Mutating a nanobody against a PadR family regulator

The target was a PadR family transcriptional regulator from Bacillales: MEFVILGLLLLRDLTQYEIKSILERKVSPFYSASLGSIQAALKKLESGGHADRQEVVQGGRRKLVYAISDEGKRHFLDWMKADVPP

The starting nanobody, numbered sequentially along its chain: QVQLQESGGGLVQAGGSLRLSCAASGSISGVLGWTWYRQAPGKQREWVATMVIGLGELYASSVEGRFTLSRDNAKNTVYLQMNSLKPEDTAVYYCNLKDIGGPYWGQGTQVTVSS

Predicted structure:
Amino acid sequence: MEFVILGLLLLRDLTQYEIKSILERKVSPFYSASLGSIQAALKKLESGGHADRQEVVQGGRRKLVYAISDEGKRHFLDWMKADVPP
Amino acid sequence: QVQLQESGGGLVQAGGSLRLSCAASGSISGVLGWTWYRQAPGKQREWVATMVIGLGELYASSVEGRFTLSRDNAKNTVYLQMNSLKPEDTAVYYCNLKDIGGPYWGQGTQVTVSS
Repeated sequence: MEFVILGLLLLRDLTQYEIKSILERKVSPFYSASLGSIQAALKKLESGGHADRQEVVQGGRRKLVYAISDEGKRHFLDWMKADVPP
Repeated sequence: QVQLQESGGGLVQAGGSLRLSCAASGSISGVLGWTWYRQAPGKQREWVATMVIGLGELYASSVEGRFTLSRDNAKNTVYLQMNSLKPEDTAVYYCNLKDIGGPYWGQGTQVTVSS
């Protein structure tokens, strides 16, 4: 889950709800990544310094927007380069 | 389920060129990137090149300037253009697709560079 989320954050900054919507659209209409599993993955990425959380106000509402950090980009690239085949 | 098929390998003289293809078929959910690896006889598999969505292409120092990644999204295919080939480039080349739905591997294609 964490590396998939990092890959999405390489494209643009995303809220947890946008991440859920992308996964549901791209994987299957019957697949449901729970918001709890996405929140847990985002918490791990933030605590590891791989993603930063920002509070933004849009339309009078507060939103938590996640952005990949420079260390997060390096972490994703290492995963892309180091994957060992089955 | 996604299947990858590498092609375009063969025998070529040193200084020559080959273009490898990695064609993906099946239910692709959302491509995160492609990686080429190679494995020479009796050696560990080594990273060659990676294409990452949103960042571009990265190359191992041993191939930089000689190998070029490109893709055709309509065909779900990634290409590795290999120029100025050396005998040291002799290996089985493997393609890896990292998709939202999971990682997939091809069977490999043999590249042999004669002196």

All structures and outcomes here are computer predictions, and none has been confirmed by experiment.

The first design, G33L in the nanobody's CDR1, ranked worse than the start. The glycine had only grazed target M80, and with leucine there the complex had no reliable pose. This suggested little room for a side chain at that spot.

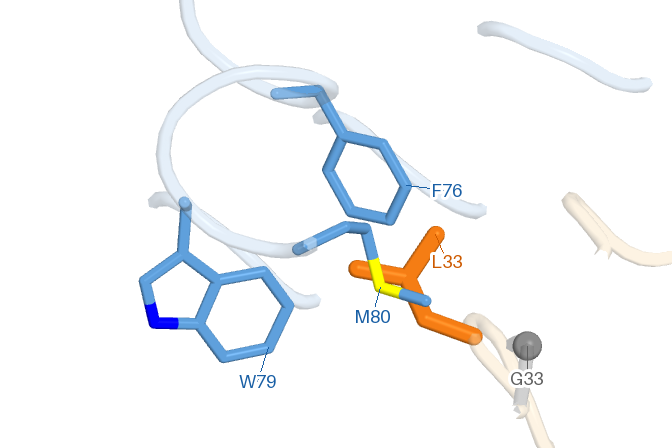
G33L near target F76, W79 and M80, overlaid on the starting pose, with old side chains gray, new ones orange and target residues blue. The close-ups each come from a single predicted structure, whose polar contacts are dashed; a bond that most other predictions lack is treated as absent in the text.

K98E with I100V, both in CDR3, underperformed in silico and gave no trustworthy pose. K98 had lain against target W79 and M80 and formed a salt bridge with D83, while I100 packed against target V4, L8 and K26. Glutamate might have been repelled by D83, and valine offered less hydrophobic surface, but the two effects could not be separated.

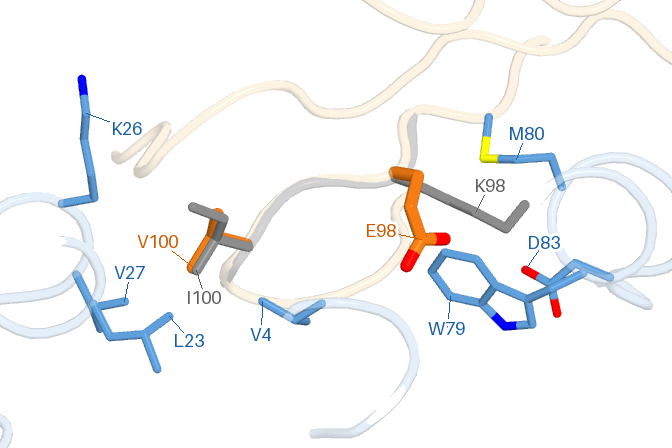
K98E and I100V overlaid on the starting pose, near target V4, K26, W79, M80 and D83.

K98L with I100G also ranked worse than the start, again without a dependable pose. Leucine could not pair with target D83, and glycine left no side chain to cover V4 and L8. Either loss could have unsettled CDR3.

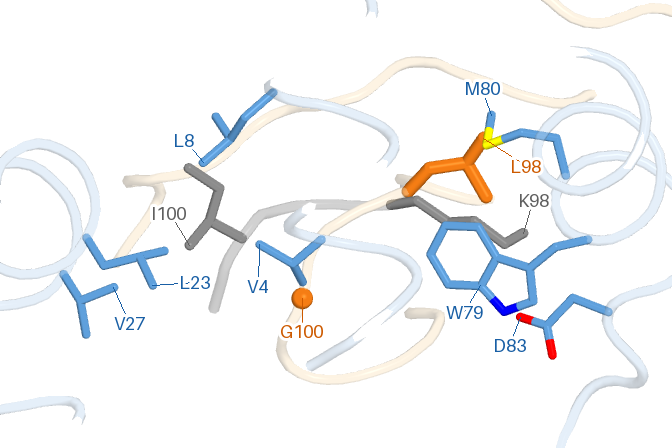
K98L and I100G overlaid on the starting pose, near target V4, L8, W79, M80 and D83.

Combining S29N, G33R and L55M gave a design that underperformed and could not be placed with confidence. S29 had hydrogen-bonded to the backbone of target K26, and L55 in CDR2 had rested on target L10 and L77. Crowding at position 33 was again a plausible cause, though the other mutations may have contributed.

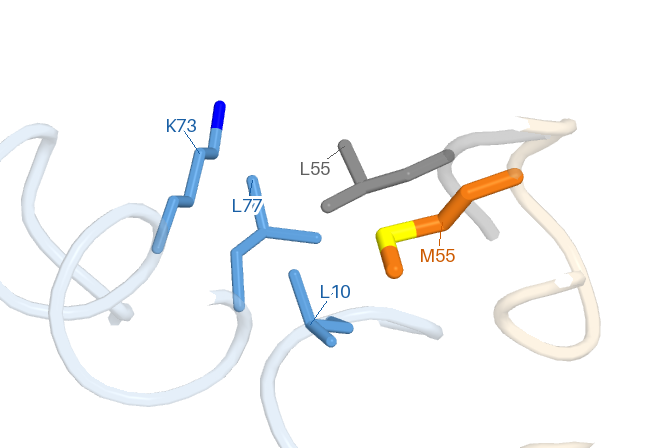
L55M overlaid on the starting pose, near target L10, K73 and L77.

G54Y with I100R ranked worse, and its pose was uncertain. G54 in CDR2 had made no consistent contact, so tyrosine added bulk of no clear use. Arginine brought a positive charge to a site bounded by hydrophobic target V4 and L8 and the like-charged K26, probably a poor match.

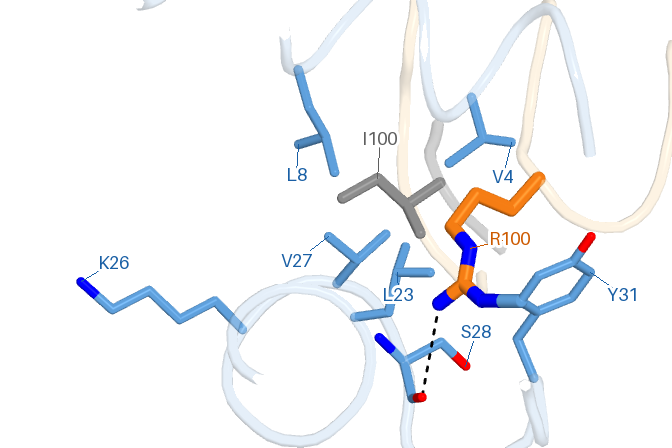
I100R with target V4, L8, L23, K26 and V27.

S29W with I100L underperformed as well, leaving no convincing pose. Tryptophan replaced the small serine that had bonded to target K26 and touched V27. Leucine kept position 100 hydrophobic but moved its branch point, so shape could have mattered at either site.

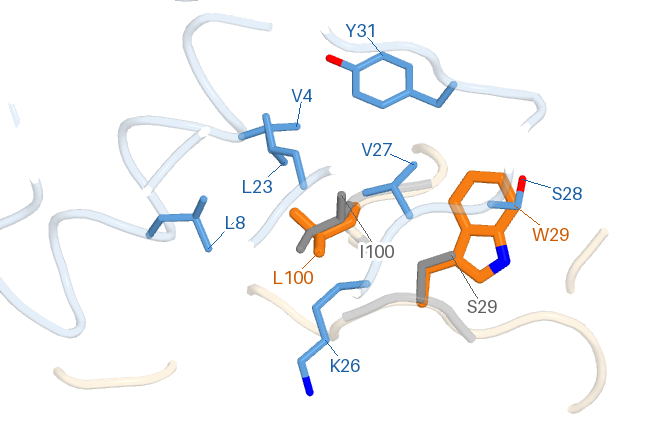
S29W and I100L with target V4, L8, K26 and V27.

S29T with L58F outperformed the start in silico and became the current lead. T29 still touched target K26 but lost the backbone hydrogen bond and the contact with V27. In CDR2, F58 lay on target L77 as leucine had, while nearby L55 gained contact with target K73. A broader aromatic face over L77 was a reasonable explanation, although neither mutation was tested alone.

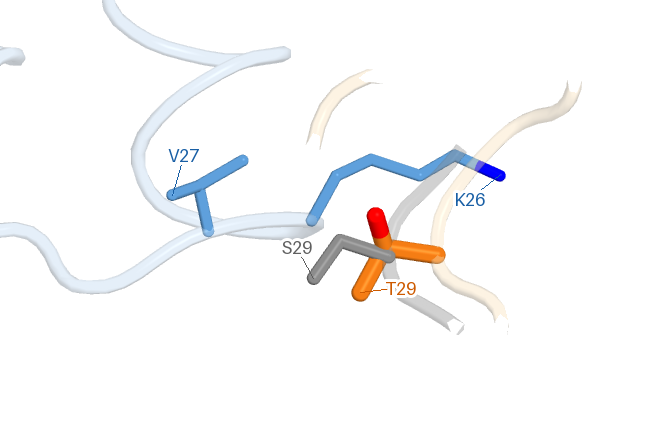
S29T beside target K26 and V27.

L32I, T35I and I100L together ranked far worse than the current lead, with no reliable pose. In CDR1, L32 had packed against target G7 and F76, and T35 had hydrogen-bonded to the backbone of M80. I100 had met target V4, K26 and V27. Isoleucine at 35 removed the hydroxyl, and the other swaps reshaped hydrophobic contacts, so these modest-looking changes may have disturbed several anchors at once.

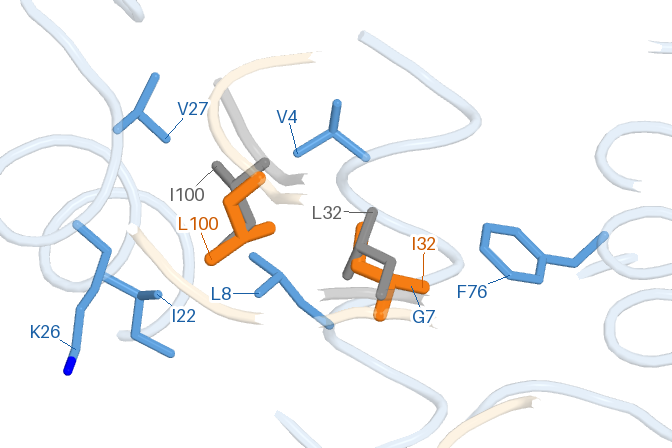
L32I and I100L with target V4, G7, K26, V27 and F76.

The design carrying T29S, K98R and D99T ranked better and took over as the current lead, retaining F58. The restored serine recovered its hydrogen bond to target K26. R98 kept lysine's packing on target W79 and M80 and added hydrogen bonds to the backbone of W79, M80 and A82, although framework Y37 lost its bond to target K81. Those target residues sit where a helix ends, and arginine's guanidinium suits the free carbonyls typical of such places. That probably helped, but the credit was shared. Position 99 made no steady contact before or after.

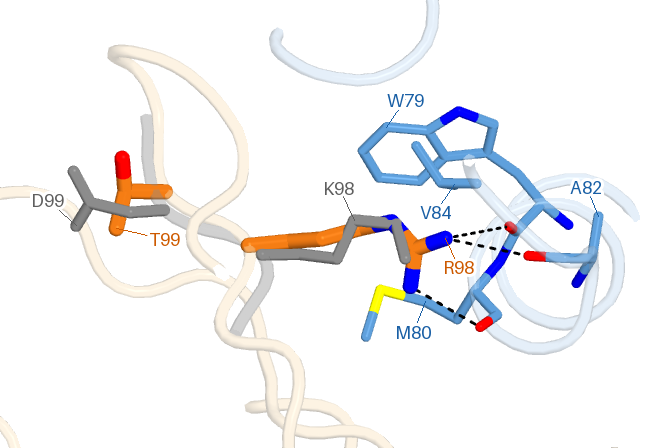
K98R and D99T with target W79, M80, A82 and V84.

T50Y with M51L, in CDR2, underperformed the current lead. Tyrosine extended threonine's contact with target M80 to L77 and K81, and V52 gained contact with M80, while position 51 still only brushed it. However, L32 lost target F76 and I53 lost target L11. The ring may have shifted its neighbours, and its wider footprint brought no net benefit.

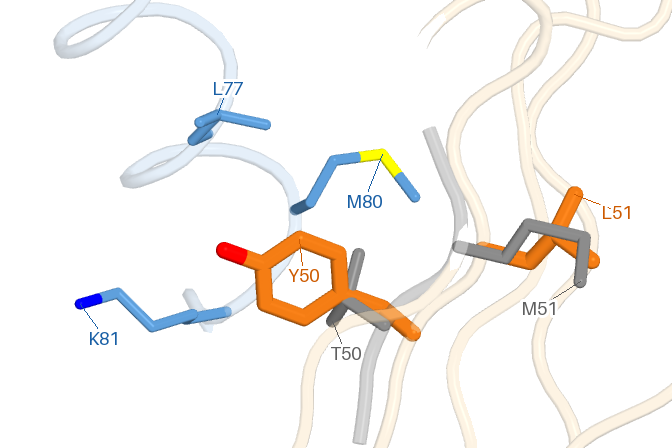
T50Y and M51L with target L77, M80 and K81.

P103I alone, in CDR3, outperformed the current lead and was carried forward. Proline had packed against target V84, whereas isoleucine only skimmed W79 and V84. The contacts of L32 with target F76 and I53 with target L11 disappeared here too, so their loss need not be harmful. The contacts did not explain the gain; removing proline may have let the loop settle differently.

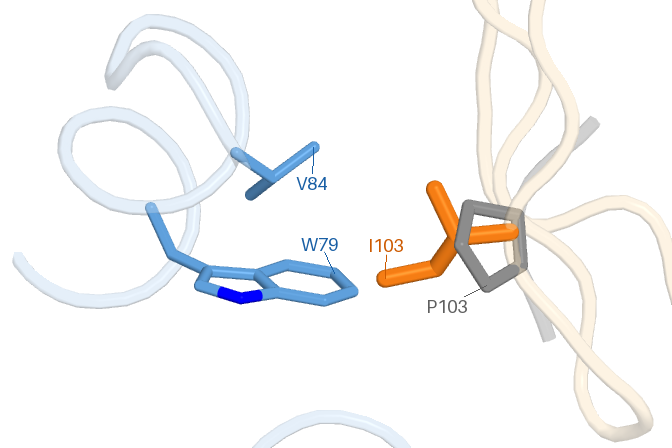
P103I beside target W79 and V84.

M51F, F58V and I100R produced a design that ranked far worse. R100 kept contact with target V4 but lost L8 and K26. V58 still reached target L77 with a smaller surface, and F51 stayed at the fringe of M80. New contacts from framework R45 to target D83 and from I53 to target L11 did not compensate. Poorer hydrophobic cover at 100 and 58 was the likeliest cause.

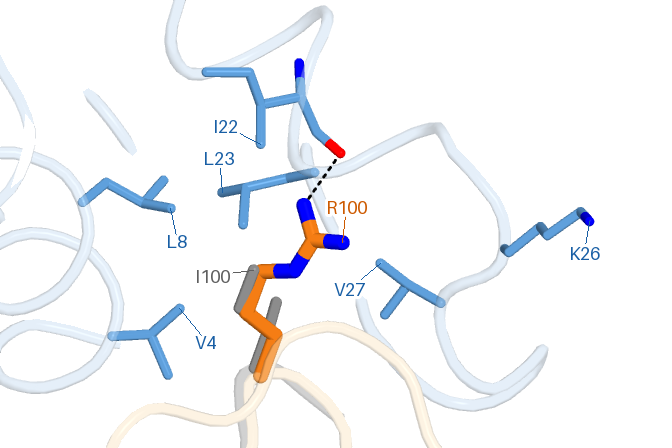
I100R with target V4, L8, I22 and K26.

With T35V, G54S and F58Y, the design underperformed in silico. Valine touched target M80 but lacked threonine's hydroxyl for bonding to its backbone. S54 gained a hydrogen bond to the backbone of target L10, and Y58 stayed on L77. Meanwhile S29 packed less against target K26, and L32 traded target V4 for F76. The new hydrogen bond apparently did not offset the other changes.

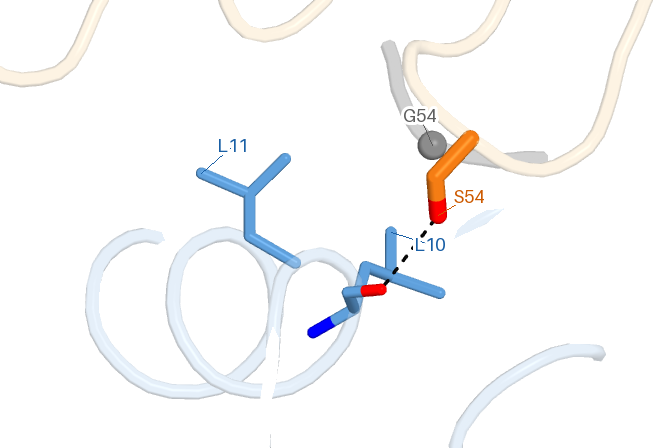
G54S beside target L10 and L11.

V31T, L32I and F58L ranked far worse than the current lead. L32 had fitted against target V4, G7 and W79, but I32 packed on F76 instead. L58 still met target L77, and position 31 had no steady contact either way. I103 gained target V84, yet T35 lost its bond to M80, Y37 lost D83 and R98 lost V84. Branching close to the backbone at 32 may have moved CDR1, with effects spreading across the interface.

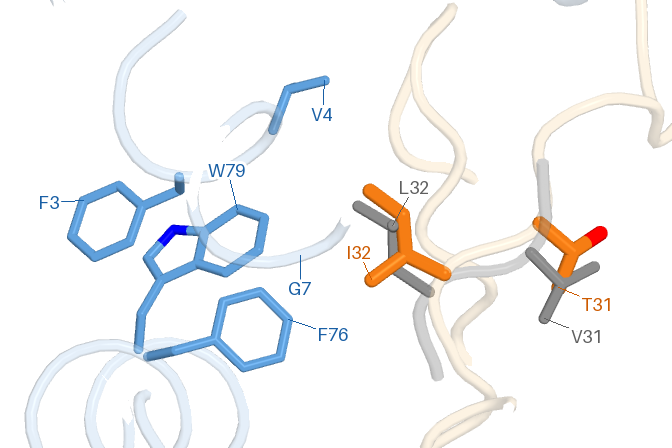
V31T and L32I with target V4, G7, F76 and W79.

G33F with T50I underperformed by a wide margin, and the nanobody adopted a different pose. F33 packed against target G7 and F76, while I50 left target M80 and made only glancing contact with L10, F76 and L77. As with leucine and arginine at 33, the original arrangement seemed unable to accommodate the bulk, though T50I may have played a part.

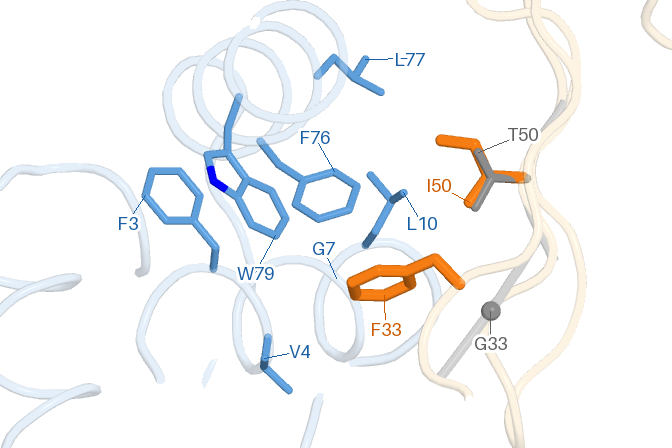
G33F and T50I, with the two binders superimposed, near target G7, L10, F76 and L77.

S29A, W34F and G54P together ranked worse. Alanine gave up the hydrogen bond to target K26 and scarcely reached it. P54 packed against target L10 and L11, which glycine had only grazed, and position 34 remained marginal to M80. L32 again exchanged target V4 for F76. The missing hydroxyl or a stiffer CDR2 may have outweighed the added packing.

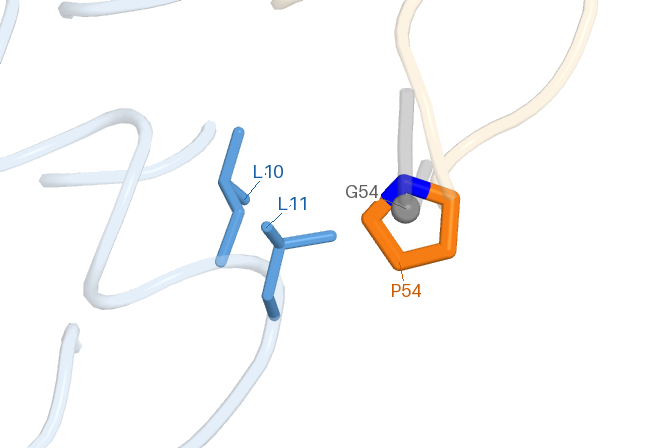
G54P beside target L10 and L11.

The best design overall was therefore the P103I lead, which differed from the start by L58F, K98R, D99T and P103I. It ranked far better than the start, with moderate confidence in its predicted interface.

Its sequence was: QVQLQESGGGLVQAGGSLRLSCAASGSISGVLGWTWYRQAPGKQREWVATMVIGLGEFYASSVEGRFTLSRDNAKNTVYLQMNSLKPEDTAVYYCNLRTIGGIYWGQGTQVTVSS

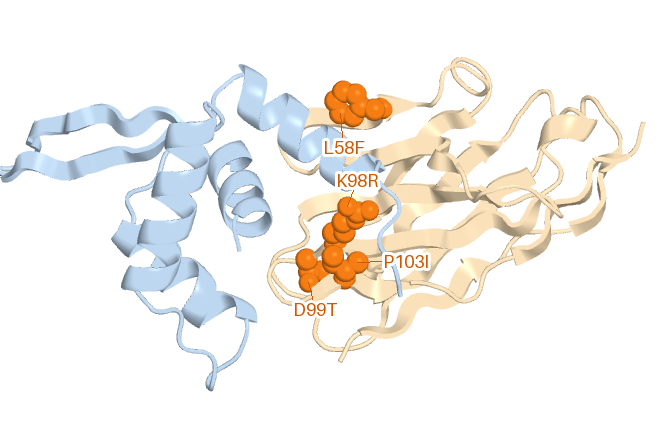
The final complex, with the target pale blue, the nanobody pale orange and side chains that differ from the start as orange spheres.

Overall, the predictions favored hydrophobic cover of the target's helices, combined with hydrogen bonds to its backbone. The preferred cover came from nanobody L32 on target V4, G7 and W79, I100 on V4, L8 and K26, and F58 on L77, supported by V52 on F76 and L55 on L10. Around target W79 to A82, the favored partners were arginine at 98, threonine at 35 and the framework's Y37. A small hydroxyl side chain at 29 suited target K26. Framework W47, R45 and W105, never mutated, completed the interface along target K81, D83 and V84 to P86.

The predictions also favored glycine at 33 and 54, threonine at 50 and isoleucine over proline at 103. They argued against bulk at 33, isoleucine at 32, losing the hydroxyl at 35, acidic or purely hydrophobic residues at 98, and every replacement tried for I100. Only G33L and P103I were tested singly, so the other preferences remained inferences from combined mutations.